# A nanobody against an Aureobasidium cupin: the interface, mutant by mutant

A tryptophan on a β-strand is the landmark of this site, a broad aromatic surface with small polar residues on either side and charged ones nearby. It belongs to the target, a Cupin 2 conserved barrel domain-containing protein from Aureobasidium. The binder is a nanobody. Every structure and outcome here is computed, so a model makes each call, not an experiment.

Target sequence: MAPKSRKEAEAEVRGWGFSHVFTWTDRPNAHYPPHTHAGVTTHLVLKGSLTLTYPDDPDPRKEQCHVGDRFDVDANKCHEVWIGPEGCTYVIGE

Starting nanobody: DVQLVESGGGLVQPGGSLRLSCAYSGSISSIQYVDWYRQAPGKERELVAGISVLGYSYADSTNYADSVKGRFTISRDSAKNTVYLQMNSLKPEDTAVYYCNAAKLIDLELYDYWGQGTQVTVSS

Folding the sequences together gives this model.
């Protein structure tokens, strides 16, 4: 399938039921140490990659997300993210 | 598309302070980062400090080169579309042209826009 445009991807995330939807680009190799958010968030990767882990899970694993992958983070769920070497552009819904 | 105007440079003695300003205008709605770079004669341009201006609220909103940590502070005034670099305890090695850079998201890519630069000279 052809890559989604920013507009198409934002519309898709709004269709999932998120009211605040925007696109963000993280720079290459950015690192987000373990942290939480008060509300549930969704992420749809449009370009680049990232690696996600849930350090408080019983057997934490690193998960790579690439173009087309969606990941949701539950409210107050501790997570850690490493942005890939080309950066990562993704739509955020919250 | 995006215009950046730096100001506040000048000549200052070691140990002194300066405050640089970067006013951005034009098509600014998708600017995500505003950074200060500097370039000393004969050296490559280097990142000094950066700030996120459209805040993904959980991301680190500022960052600094090791050489300026504790001496320089980046901040913004969103009402004025301006980013500041407060430079304290200035040293001769801080002498450089300081450039403002804005990174704007267009579709899926960040594009850089540069100001003209402002000279900072730290000398006795």
């Amino acid at each position: 399938m052809a890559p989604k445009s920013r507009k198409e991807a934002e519309a898709e995330v709004r269709g999932w039921g998120f009211s605040h939807v925007f696109t963000w680009t993280d720079r290459p190799n950015a690192h987000y140490p373990p942290h939480t958010h008060a509300g549930v968030t969704t992420h749809l990767v449009l370009k680049g990659s990232l690696t996600l882990t849930y350090p408080d899970d019983p057997d934490p694993r690193k998960e790579q997300c690439h173009v087309g992958d969606r990941f949701d983070v539950d409210a107050n769920k501790c997570h850690e993210v490493w942005i890939g070497p080309e950066g990562c552009t993704y739509v955020i819904g919250e | 598309d995006v215009q950046l105007v730096e100001s506040g440079g000048g000549l200052v003695q070691p140990g002194g302070s300066l405050r640089l300003s970067c006013a951005y205008s034009g098509s600014i709605s998708s600017i995500q980062y505003v950074d200060w770079y500097r370039q000393a004669p004969g050296k490559e341009r280097e990142l000094v400090a950066g700030i996120s201006v459209l805040g993904y609220s959980y991301a680190d909103s500022t960052n600094y080169a090791d050489s300026v940590k504790g001496r320089f502070t980046i901040s913004r005034d969103s009402a004025k579309n301006t980013v500041y670099l407060q430079m304290n305890s200035l040293k001769p090695e801080d002498t450089a042209v300081y450039y403002c850079n804005a990174a704007k998201l267009i579709d899926l890519e960040l594009y850089d826009y540069w100001g003209q630069g402002t000279q900072v000279t730290v000398s006795s």

Numbering runs sequentially along each chain and follows no antibody scheme. The tryptophan is the target's W24. All mutations are in the nanobody, and each mutant is compared with the parent sequence, meaning the best design up to that point.

## The W24 strand and the surrounding loops

The first mutant combines S52N, L54I and A59L in CDR2 with L105P in CDR3, and computed binding goes down sharply. In the parent, S52 rests against the target's W24 and L105 against its T23, while L54 and A59 only graze the target. The mutant cannot be placed reliably. Proline may distort CDR3, but any of the four changes could be responsible.

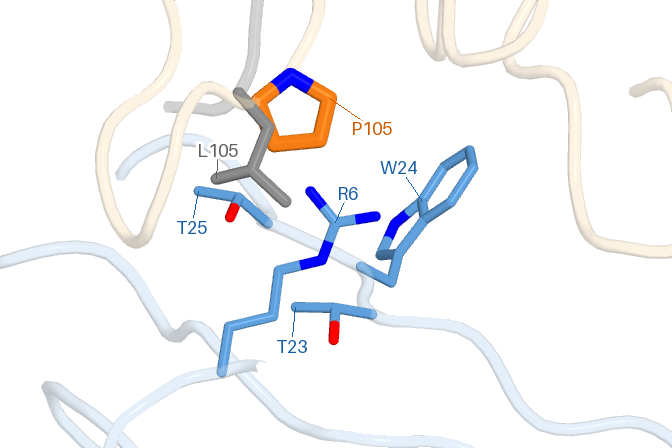
L105P near the target's T23, W24 and T25, with the old side chain gray, the new one orange and target residues blue. The close-ups each come from a single predicted structure, whose polar contacts are dashed; the text goes by what most predictions agree on, which may be fewer bonds.

With V34M, A103Q, L105N and I106V, the nanobody is less likely to bind, by the model. Positions 34 and 106 make no lasting target contact. In CDR3, Q103 gains a hydrogen bond to the target's R27, and N105 trades packing against T23 for a hydrogen bond to T25. However, nanobody Y58 leaves target H37, and nanobody E109 loses its packing against target K47. The new polar bonds apparently don't repay the lost packing.

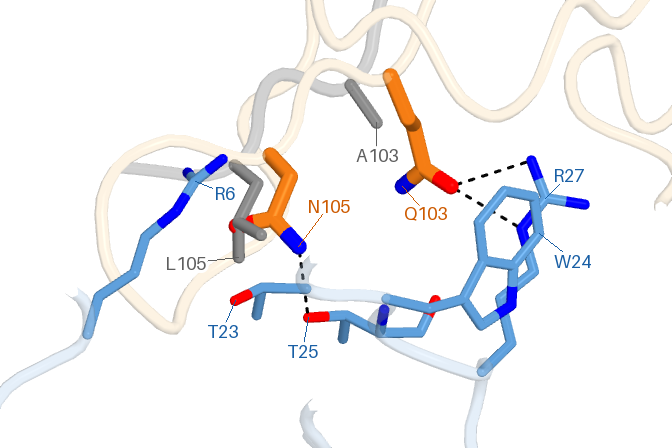
L105N and A103Q beside the target's T23, T25 and R27.

Next come S52I, G55E and S57R in CDR2, plus L108V in CDR3, and computed binding goes up. I52 offers the target's W24 a more hydrophobic neighbor than serine, and R57 forms a salt bridge with target E94, where S57 had no steady partner. E55 makes no stable contact. V108 keeps leucine's contacts with the target's L46 and T89, including a backbone hydrogen bond to T89.

Nearby, nanobody Y56 gains hydrogen bonds to the target's Y32 and Y90, and nanobody Y58 reaches its T41. A better-seated CDR2 is a plausible explanation, though no mutation is isolated. All four enter the parent sequence.

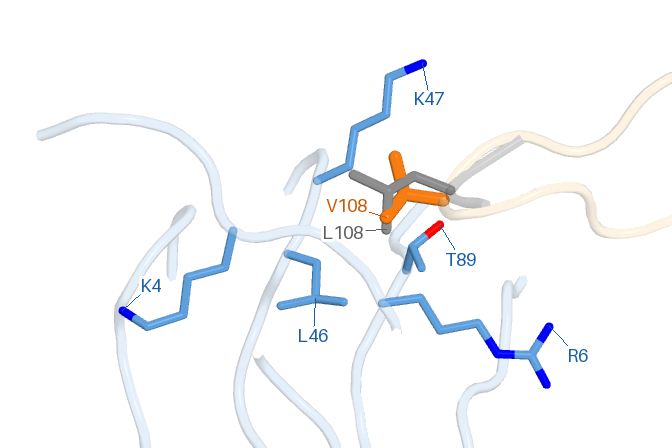
L108V next to the target's L46, K47 and T89.

S29D and S30G in CDR1, together with D107E in CDR3, are predicted to be helpful. Neither CDR1 position holds on to the target, before or after. D107 hydrogen bonds to the backbone of target R6, whereas E107 only brushes R6 and T23. Nanobody V108 adds packing against target K47, but the contacts don't clearly explain the gain. These three are carried forward too.

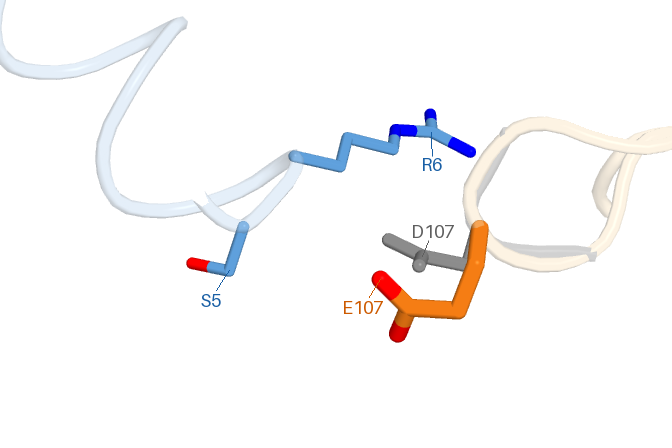
D107E near the target's S5 and R6.

## CDR3 and the L46, K47 and T89 patch

For V34M, R57S, L105N and V108D, the model makes binding far less likely. It finds no convincing arrangement of the complex. The parent's R57 bonds to the target's E94 and A38 backbone, and serine is probably too short to do so. Meanwhile, a charged aspartate replaces the valine lying against the target's L46, K47 and T89, and L105 is gone from beside T23. These are several plausible costs that can't be separated.

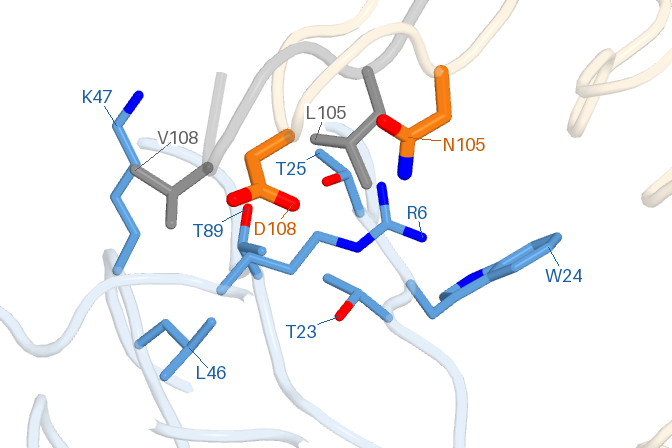
V108D and L105N with the target's T23, L46, K47 and T89.

V108I alone is predicted to be harmless, with no real gain either. Isoleucine keeps the contacts with target L46 and T89 and the backbone hydrogen bond, though it no longer lies against K47. Both side chains are β-branched and hydrophobic, and the patch seems to have room for the extra carbon. The parent keeps valine.

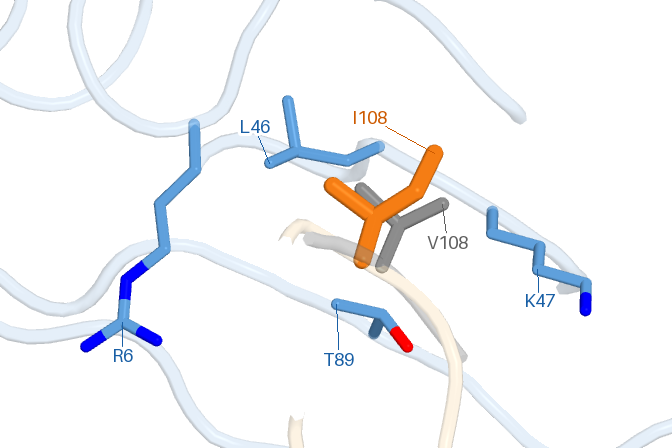
V108I against the target's L46, K47 and T89.

## Aromatic and polar contacts across the site

Computed binding drops steeply with Q32D, Y33V, Y56M and L110I. No dependable binding mode emerges. In the parent's CDR1, Q32 and Y33 hydrogen bond to the backbone of target T25 and lie against W24 and R27, respectively. Nanobody Y56 nestles among the target's F22, W24 and Y32, and L110 touches T25. Losing both tyrosine rings is a likely problem, but the blame can't be divided.

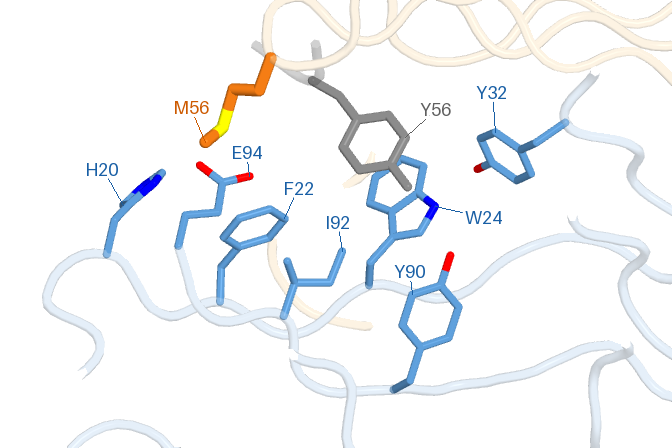
Y56M among the target's F22, W24, Y32 and Y90.

The combination of L54I, Y56F and L110A is predicted to be harmful. I54 and F56 both touch the target's F22 and W24, and A110 still meets T25. But phenylalanine has no hydroxyl, so the hydrogen bonds to target Y32 and Y90 disappear. The nanobody also loses the bond from Q32 to the T25 backbone and the salt bridge from R57 to E94. Some added packing by F56 and L105 apparently can't replace these polar links.

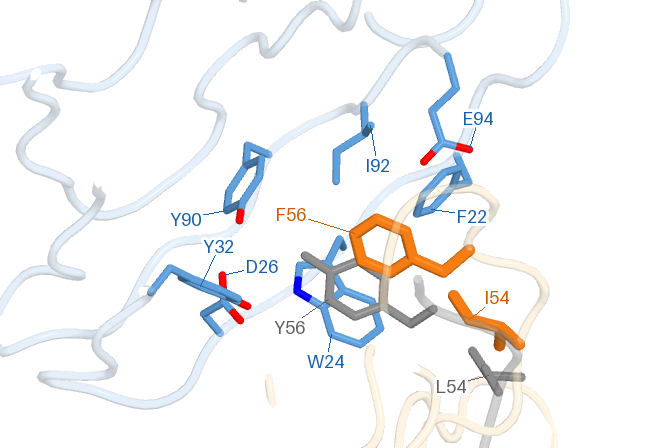
Y56F and L54I near the target's F22, W24, Y32 and Y90.

Shortening a CDR3 side chain with E109D sends computed binding down. Aspartate retains both the packing and the salt bridge with target K47. The losses are over in CDR2, where Y56 parts from the target's Y32 and Y90. Perhaps the shorter side chain keeps its partner only by shifting the whole nanobody.

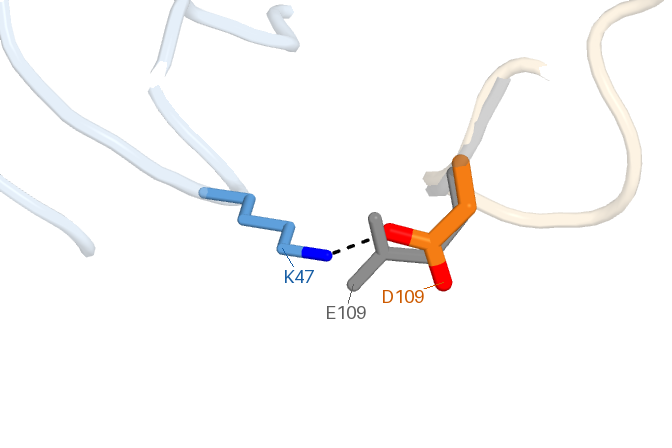
E109D beside the target's K47.

A mutant carrying Y33S, A59P and L105F is much less likely to bind, by the model. Its position on the target is uncertain, so only the old contacts can guide us. Nanobody Y33 spans the target's T25 backbone and R27, a reach serine lacks. Proline could strain CDR2 where A59 meets target Y32, and phenylalanine may crowd target T23.

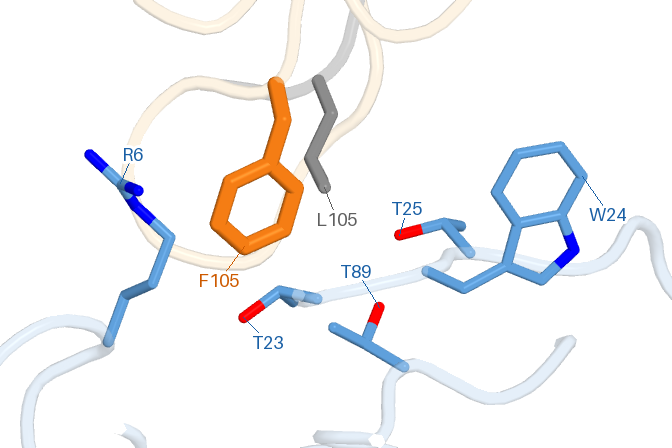
L105F near the target's T23, W24 and T25.

Q32F, D35Q and L105E together are predicted to be very harmful. Again the model can't settle on a complex. Phenylalanine lacks the hydrogen-bonding amide of Q32, neutral glutamine can't reproduce the salt bridge from D35 to target R27, and glutamate puts a charge where leucine rests against target T23. Any of these could matter.

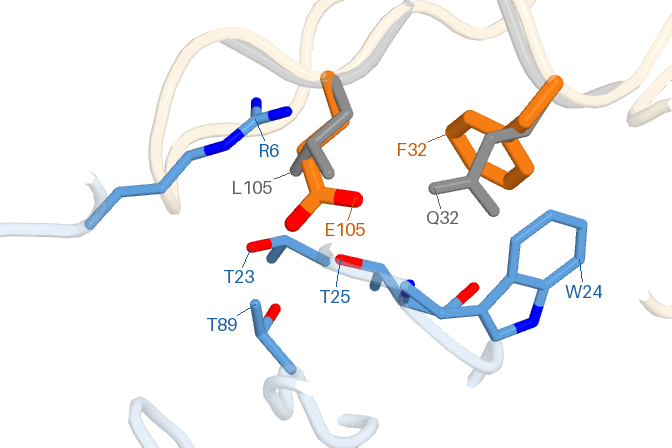
Q32F and L105E near the target's T23, W24 and T25, with the mutant laid onto the earlier design's pose.

## The sites around K47 and E94

Reversing a charge with E109K makes computed binding fall a long way. The salt bridge to target K47 is gone, and the new lysine hardly contacts it, as expected for two positive charges. CDR2 loosens too: Y56 loses its hydrogen bond to target Y32, and Y58 lets go of target T41 and its bond to E94. Together with E109D, this suggests that both charge and length count here.

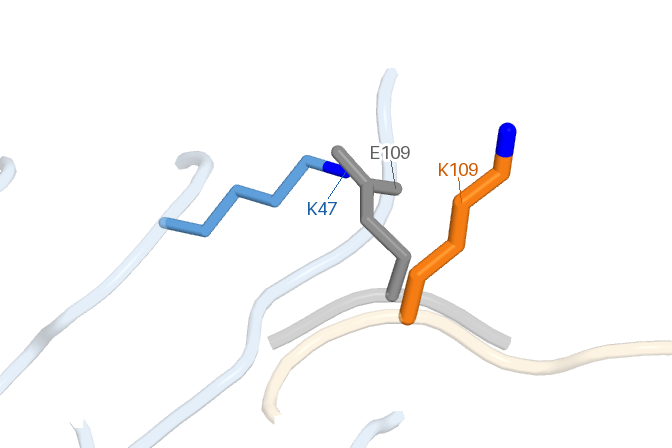
E109K beside the target's K47.

Y58F, in CDR2, leaves the nanobody less likely to bind, by the model. The parent's tyrosine lies against the target's H37, T41, I92 and E94 and hydrogen bonds to E94. Phenylalanine instead sits by F22, W24 and I92, while nanobody Y56 loses contact with target W24 and Y32. The loop finds new contacts with the target's H20 and H37, but the hydroxyl seems to be what holds it in the more favorable position.

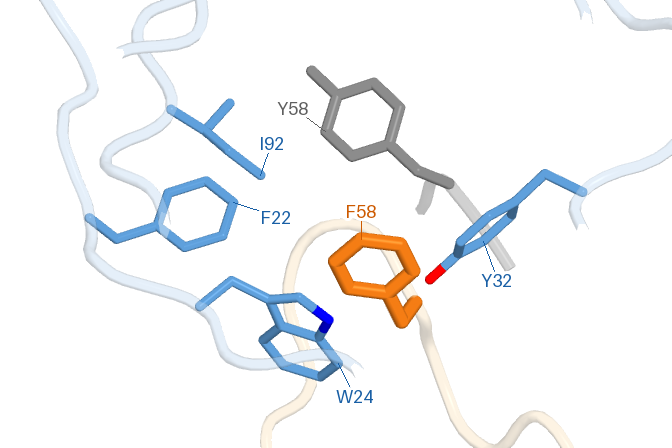
Y58F near the target's F22, W24 and I92, with the old binder laid onto the new pose.

With Y58M, E107Q, V108L and L110E, computed binding goes down heavily. E110 gives up leucine's contact with target T25 for a salt bridge to R27, and Q107 stays marginal. M58 holds nothing steadily, L108 retains only target L46, and nanobody Y56 loses target Y32 and Y90. Leucine at 108 reaches T89 in the starting design, so its detachment here may reflect the other changes. The new salt bridge doesn't appear to offset losses in both loops.

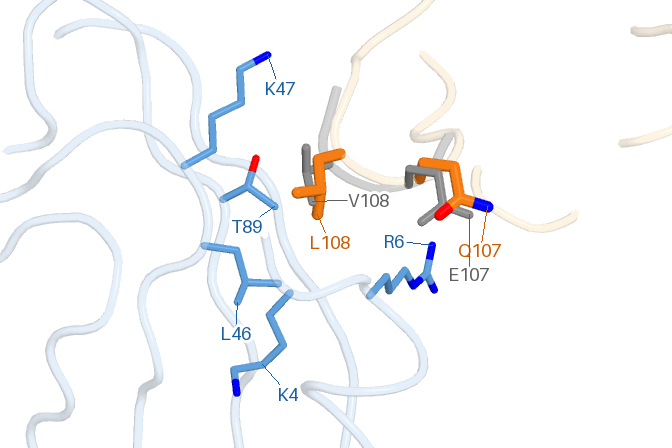
V108L and E107Q near the target's R6, L46, K47 and T89.

## The edges of the interface and the W24 ring

The model rates Q32D, D35S, R57Y and V108I as strongly harmful in combination. It gives no trustworthy placement. Since V108I is tolerated alone, suspicion falls on the others. They remove the charges that pair with the target's R27 and E94, and put a shorter, acidic side chain where Q32 meets the target's W24 and T25.

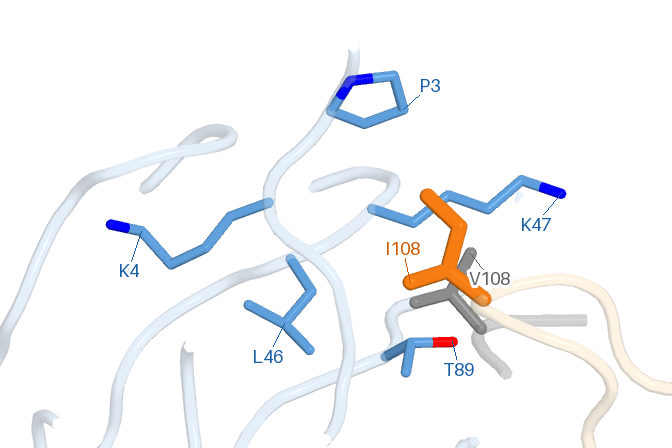
V108I near the target's L46, K47 and T89.

Computed binding goes down for the single mutant V108Y. Tyrosine keeps the backbone hydrogen bond to target T89 and still touches L46 and K47. It also reaches the target's R6 and hydrogen bonds to the K4 backbone, but no longer packs against T89. A compact side chain seems to fit this patch better than a ring with a wider reach.

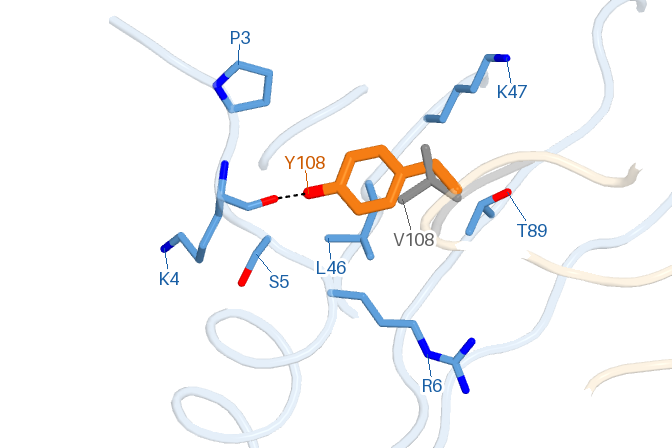
V108Y among the target's K4, R6, L46, K47 and T89.

Trimming a CDR2 side chain with L54A makes the nanobody more likely to bind, by the model. Alanine still touches the target's W24, and nanobody L110 gains contact with target R27. A methyl group may let the loop settle more comfortably over the tryptophan, although the contacts alone don't establish that. A54 is kept.

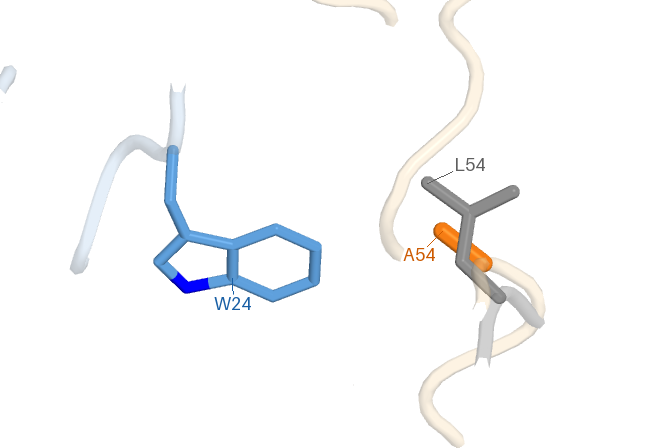
L54A against the target's W24.

## The whole interface

The best design carries S29D, S30G, S52I, L54A, G55E, S57R, D107E and L108V. Its computed binding is far above that of the start, and its interface is predicted with confidence.

Final nanobody: DVQLVESGGGLVQPGGSLRLSCAYSGSIDGIQYVDWYRQAPGKERELVAGIIVAEYRYADSTNYADSVKGRFTISRDSAKNTVYLQMNSLKPEDTAVYYCNAAKLIEVELYDYWGQGTQVTVSS

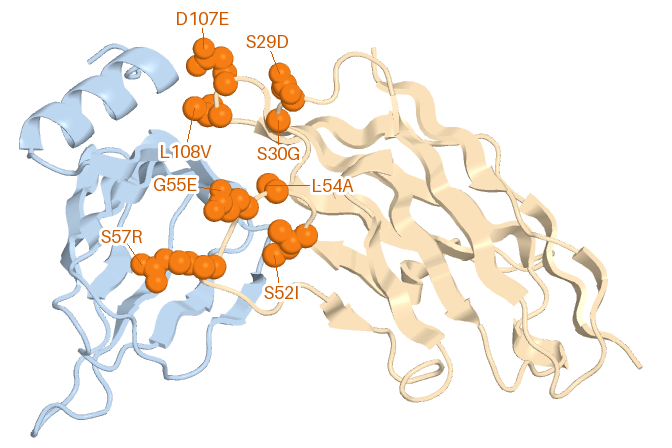
The final complex, with the target pale blue, the nanobody pale orange and side chains that differ from the start as orange spheres.

The predictions favor surrounding the target's W24 with nanobody Q32, Y33, I52, Y56 and a small residue at 54. Q32 and Y33 also hydrogen bond to the target's T25 backbone, while L105 and L110 rest against its T23 and T25. Apart from 54, these positions are changed only in groups, so their individual needs are less certain.

In CDR2, the model favors tyrosine at 58, which bonds to target E94, and probably at 56, which bonds to target Y32 and Y90. In CDR3, it prefers valine or isoleucine at 108 against target L46 and T89, and a full-length glutamate at 109 facing target K47. Nanobody D35 and R57 complete the charge pairing, with target R27 and E94.

The changes to avoid, by these predictions, are removing the hydroxyl at 58, shortening the acid or reversing the charge at 109, and putting a bulky ring at 108. Be wary, too, of trading established packing for a new hydrogen bond or salt bridge, and check the other loops whenever you change one.